Point mutations in a minibinder against a YokE-like PH domain-containing protein

The target is a YokE-like PH domain-containing protein from a Candidatus Bathyarchaeota archaeon, and its sequence, which may be a single domain of the protein, is: MPVLRREDFQKIYLTAKKTHLSINFFFKNLRYILCINGMVCAKNKNFEIVPWQKAFGSKMPHEILTTFELEKVEVKLKGSKYEHEKEKIFNNIEEFIKWVQTLHN

The starting design is a minibinder of 90 residues: MKRQQWFSVFNDLVYSYVVLEKKGNTLTVEISIVKEEDDGSYLIVEYDAVKKEFRLVSSRPSEELNLETFSDKTLLHILESLHFIYRELN

Nothing here comes from a binding experiment; the structures and the effects of the mutations are all computed.

Much of the site is nonpolar. One stretch of the target runs from the loop residues N37, G38 and M39 into a strand at V40 and C41. Another runs through I49, V50 and P51 to the helical W52, and M60 and P61 add further hydrophobic surface. The helical residues R6, Q10, Y13 and K17 give the site a more polar side.

The binder meets this surface with its first strand and the loop leading into it. Binder K2 lies against target P51, binder Q4 against target I49 and binder Q5 against target W52, while binder W6 covers target M39, C41 and I49. Binder F7 pairs its backbone with that of target V40, and binder V9 and V14 reach target Q10. From the binder's helix, S81, F84 and I85 gather around target M39, together with Y17 from the binder's second strand. The binder's loop residues V34 and E36 rest on target M60.

Each variant carries a mutation in the binder and is compared with the parent, meaning the best design up to that point.

With Q4E, predicted affinity is higher than for the starting design. This residue sits in the loop just before the first strand, and glutamate leans on target I49 as glutamine does. The two side chains are nearly the same shape, so the main difference is the negative charge. The target is rich in lysine, and a more favorable electrostatic match is a reasonable inference, although no new salt bridge appears. The Q4E variant becomes the parent.

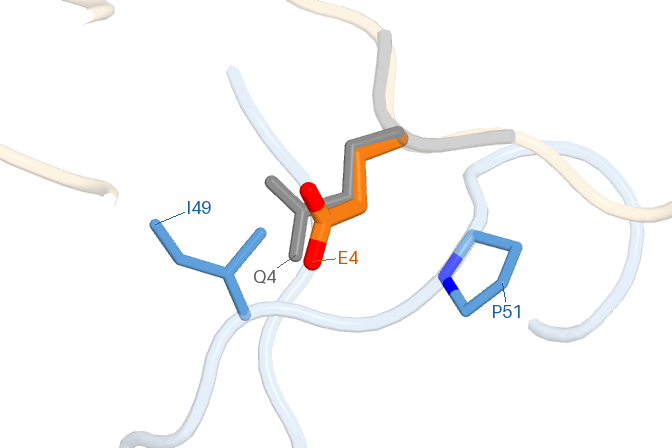
Binder mutation Q4E beside target I49 and P51, with the old side chain in gray, the new one in orange and the target's residues in blue. Dashes in these pictures mark polar contacts in a single prediction; a bond that most other predictions lack is treated as absent in the text.

D12G is predicted to be strongly deleterious. In the parent, this loop aspartate only grazes target Q10, whereas the glycine makes a hydrogen bond to Q10 through its backbone. The contacts therefore do not explain the loss. Glycine makes a chain more flexible, and aspartate often braces a turn, so the cost may lie in a less well organized binder loop. The parent keeps D12.

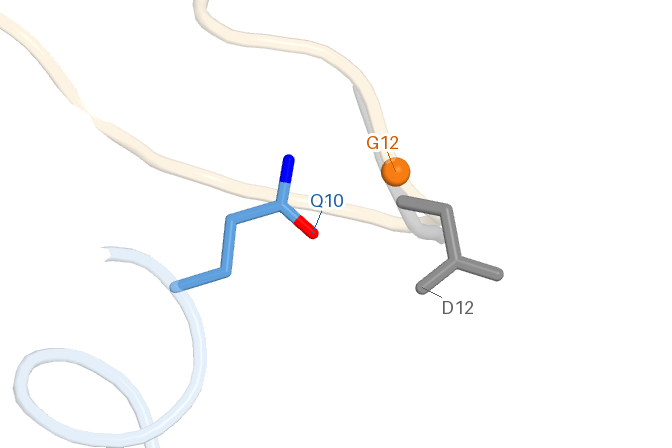
The D12G mutation in the binder, shown with target Q10.

E36D is predicted to be neutral. The glutamate, in a binder loop, lies against target M60; the aspartate, shorter by a methylene, forms a salt bridge with target R6 instead. Nonpolar contact seems to be traded for a charge pair of about equal worth, which is plausible where water competes for the charges. With nothing gained, the mutation is not carried forward.

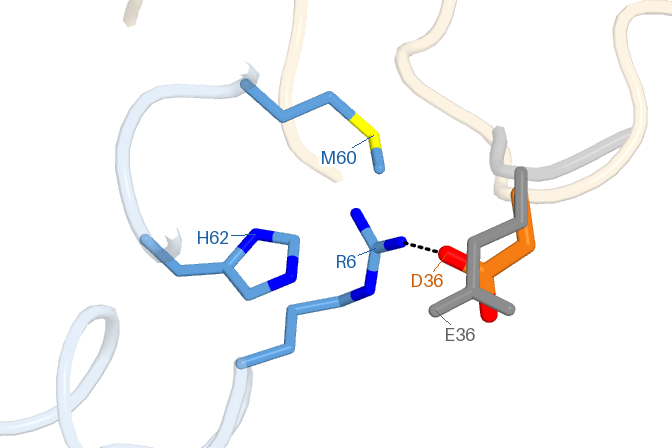
Binder E36D with target R6, M60 and H62.

For F7Y, predicted affinity is much lower. The parent's phenylalanine sits in the first strand, with its backbone hydrogen-bonded to that of target V40 and its ring among target V40, W52 and P61. The tyrosine variant cannot be placed reliably on the target, so there are no new contacts to interpret. Tyrosine adds only a hydroxyl, and it may be that this nonpolar niche offers that group neither room nor a hydrogen-bonding partner.

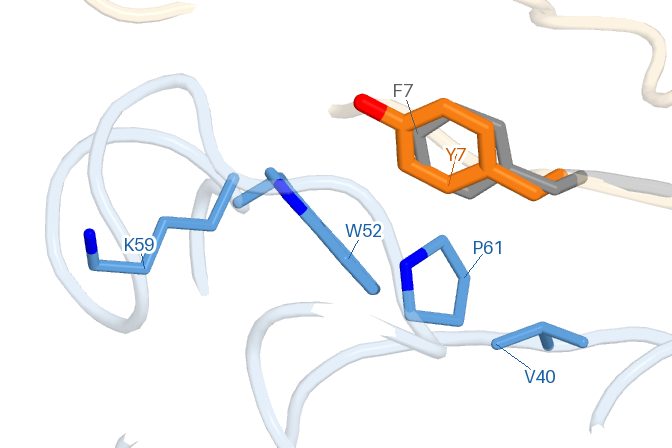
Binder F7Y and the target residues V40, W52, K59 and P61.

E36N is predicted to be deleterious. The asparagine makes only glancing contact with target R6 and M60. It gives up the glutamate's packing against M60 and, being uncharged, cannot form the salt bridge that aspartate makes with R6. Taken together, the two substitutions suggest that either interaction will serve at this loop position, but that having neither carries a cost. E36 stays.

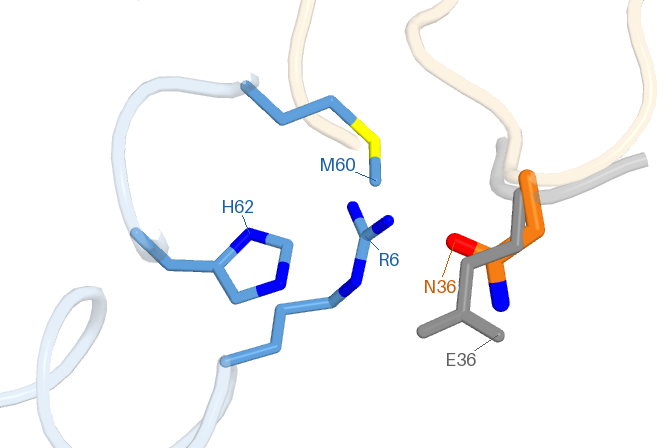
The binder's E36N mutation, drawn with target R6, M60 and H62.

The E88R variant has a far lower predicted affinity than the parent. E88 lies in the binder's helix, at the fringe of the interface, where it just brushes target I49. With arginine there, the model finds no dependable arrangement of the complex. So slight an original contact hardly accounts for the loss. The mutation reverses a charge, however, and repulsion from the target's basic residues is one possible cause.

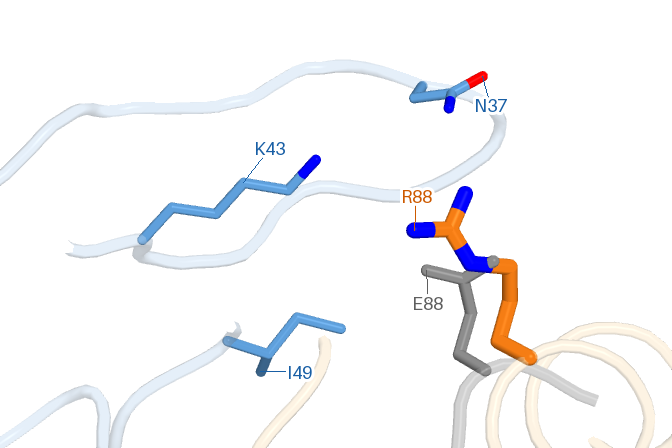
Binder E88R with target N37, K43 and I49.

S8W is predicted to be severely damaging. The serine is in the first strand, in light contact with target Y13 and M39. A large aromatic ring could in principle pack well against such neighbors, but the tryptophan variant yields no trustworthy binding mode. A likely reading is that there is too little space beside the paired strands to take an indole.

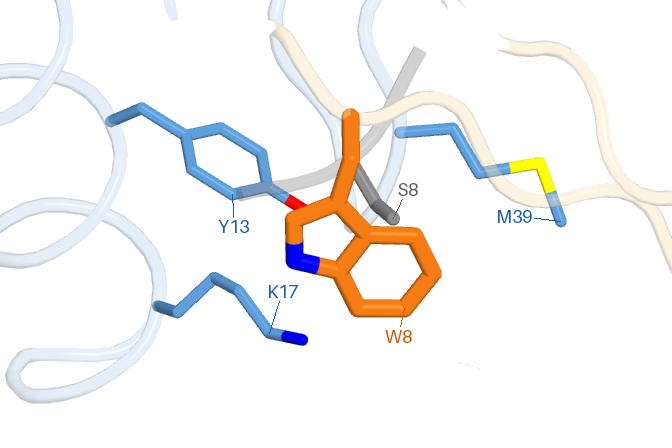
Binder S8W alongside target Y13, K17 and M39.

Predicted affinity drops sharply with V14P. The valine belongs to the binder's second strand and rests against target Q10, and with proline the position of the binder on the target becomes uncertain. Valine is well suited to a strand, whereas proline restricts the backbone and has no amide hydrogen to donate. The damage may thus be to the binder's own sheet as much as to the contact.

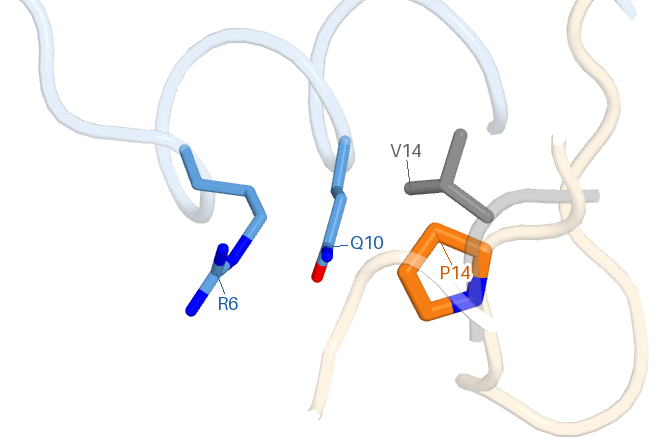
The V14P mutation in the binder, with target R6 and Q10.

W6F is predicted to be beneficial. From the first strand, phenylalanine contacts the same target residues as tryptophan, namely M39, C41 and I49, so a change of partners is not the explanation. These are all nonpolar side chains, and the smaller ring may settle among them more comfortably, with no indole NH to satisfy. This variant becomes the parent, which now carries Q4E/W6F.

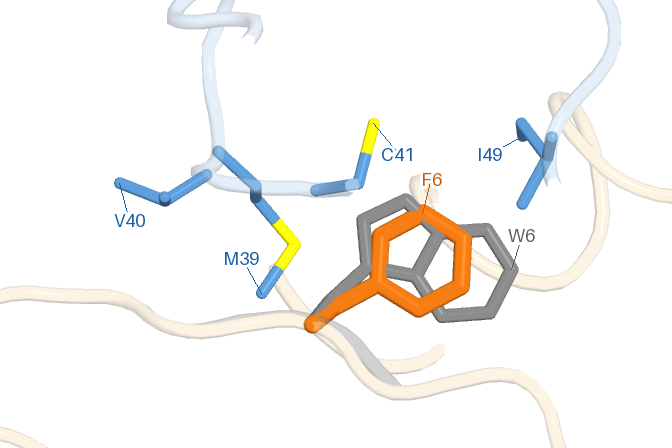
Binder W6F with target M39, V40, C41 and I49.

F84H is predicted to be tolerated, leaving the design about level with the new parent. Like the phenylalanine, the histidine reaches from the binder's helix to lie over target G38 and M39, and it adds a hydrogen bond to the backbone of target N37. That bond perhaps just repays the cost of taking a more polar ring out of water. The parent retains F84.

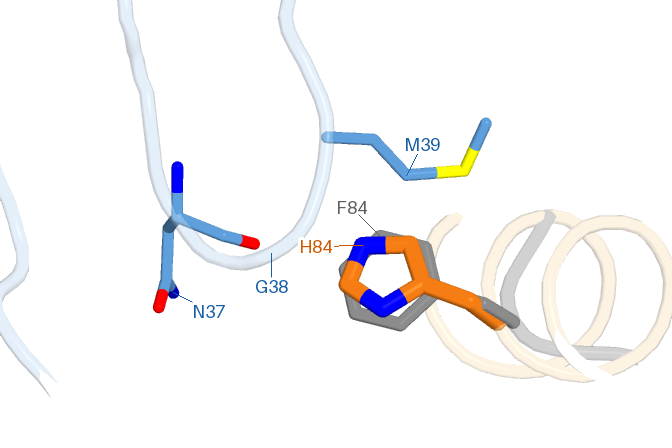
Binder F84H beside target N37, G38 and M39.

With Q5R, predicted affinity is lower. Arginine at this first-strand position lies against target W52, as glutamine does, and nearby the backbone of binder R3 gains a hydrogen bond to the backbone of W52. Nothing in these contacts points to a loss. Added positive charge next to a lysine-rich target could be responsible, but that is conjecture, and Q5 is kept.

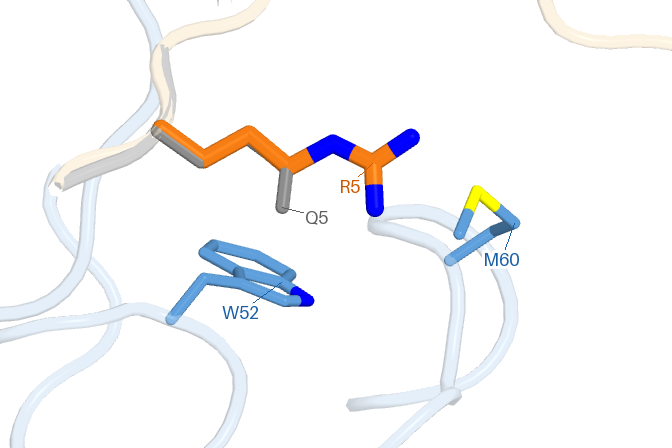
The binder's Q5R mutation with target W52 and M60.

K2N is predicted to be highly deleterious. The lysine, in the binder's N-terminal loop, lies along target P51. The asparagine makes no persistent contact with the target, and the binder as a whole docks differently. Lysine's long run of methylenes can pack against a proline ring in a way that a short polar amide cannot, and that contact may help to hold the binder in position.

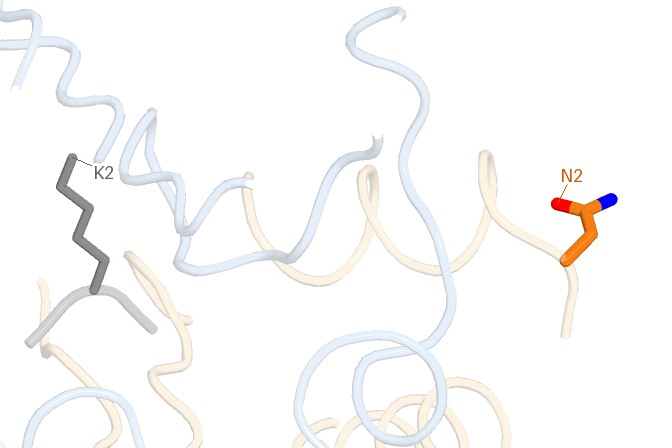
Binder K2N, with the old binder laid onto the new pose and no target residue near enough to draw.

R3I gives a much lower predicted affinity. Both arginine and isoleucine at this loop position only skim target P51 and W52, so the contacts leave the result unexplained. One possibility is that isoleucine, which branches right next to the backbone, disfavors the conformation that the loop takes on its way into the first strand.

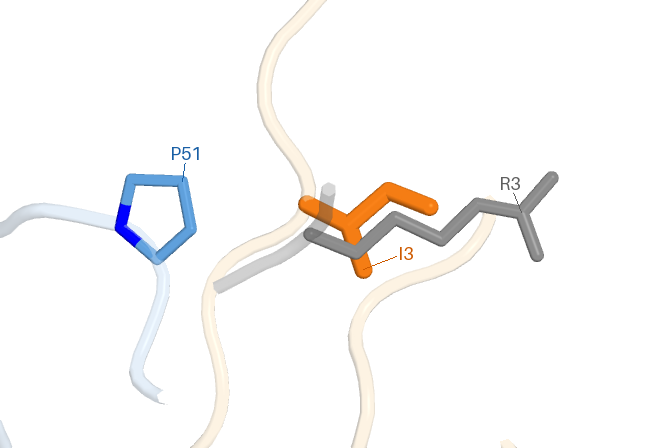
Binder R3I next to target P51.

For R3Y, predicted affinity is essentially unchanged. Tyrosine has the same marginal contact with target P51 and W52 as arginine. Since it also removes the positive charge, loss of charge alone is unlikely to explain the isoleucine result. Arginine and tyrosine are both unbranched at the beta carbon, which fits the idea that shape near the backbone matters here. R3 remains in the parent.

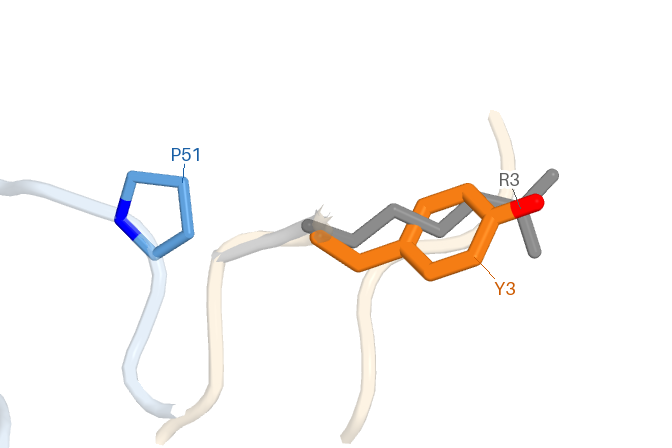
Binder R3Y next to target P51.

F7M is predicted to be very damaging. Methionine preserves the backbone hydrogen bond to target V40 and the contacts with target V40, W52 and P61, and it reaches target M60 as well. Touching more of the target need not mean fitting it better: a flexible chain probably replaces a flat, rigid ring poorly beside tryptophan and proline. Read with F7Y, this suggests a niche that favors an aromatic ring with no polar tip.

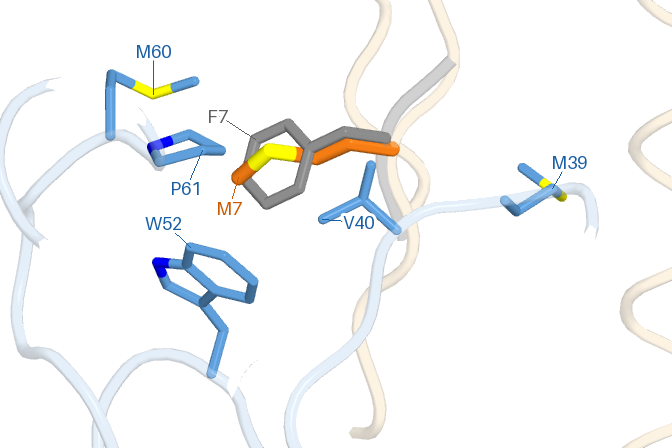
Binder F7M among target M39, V40, W52, M60 and P61.

E88K lowers predicted affinity by a wide margin. The lysine keeps the glutamate's faint contact with target I49 and adds an equally faint one with target N37, which says little about why it fares so poorly. Both basic replacements at this helix position give large losses, making the charge reversal the likeliest common cause, whether it acts across the interface or within the binder. E88 is retained.

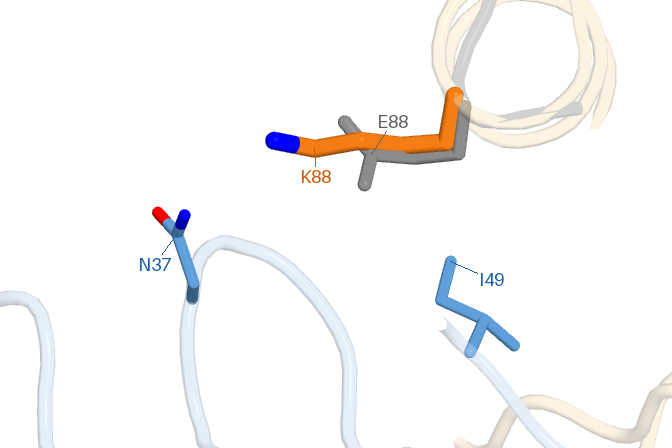
The E88K mutation in the binder, with target N37 and I49.

The best design overall is Q4E/W6F, whose predicted affinity is much higher than that of the starting design and whose interface is modelled with confidence. Its sequence is: MKREQFFSVFNDLVYSYVVLEKKGNTLTVEISIVKEEDDGSYLIVEYDAVKKEFRLVSSRPSEELNLETFSDKTLLHILESLHFIYRELN

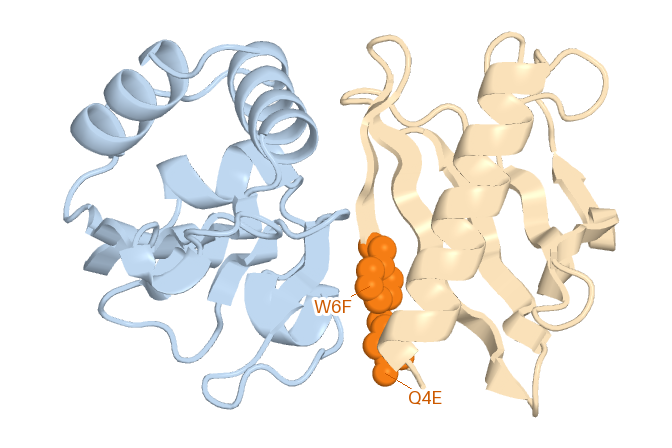
The whole final complex, with the target in pale blue, the binder in pale orange and the side chains changed by Q4E/W6F as orange spheres.

Against this target, the predictions favor a binder strand that pairs with the backbone of target V40 and presents phenylalanines at positions 6 and 7. Binder F6 is preferred to tryptophan over target M39, C41 and I49, and binder F7 is strongly preferred to tyrosine or methionine against target V40, W52 and P61. Binder Y17, S81, F84 and I85 surround target M39; of these only position 84 is probed, and there histidine does about as well as phenylalanine.

Around that core, the predictions favor a binder with lysine at position 2 against target P51, glutamate at 4 against target I49, and glutamine over arginine at 5 against target W52. Binder position 36 does best with an acidic residue, either glutamate on target M60 or aspartate paired with target R6. The changes to avoid in the binder are a basic residue in place of E88, a bulky tryptophan at 8, and substitutions that may disturb the backbone: isoleucine at 3, glycine at 12 and proline at 14. Several of these positions scarcely meet the target, so a light contact is no assurance that a residue can be changed without a predicted cost.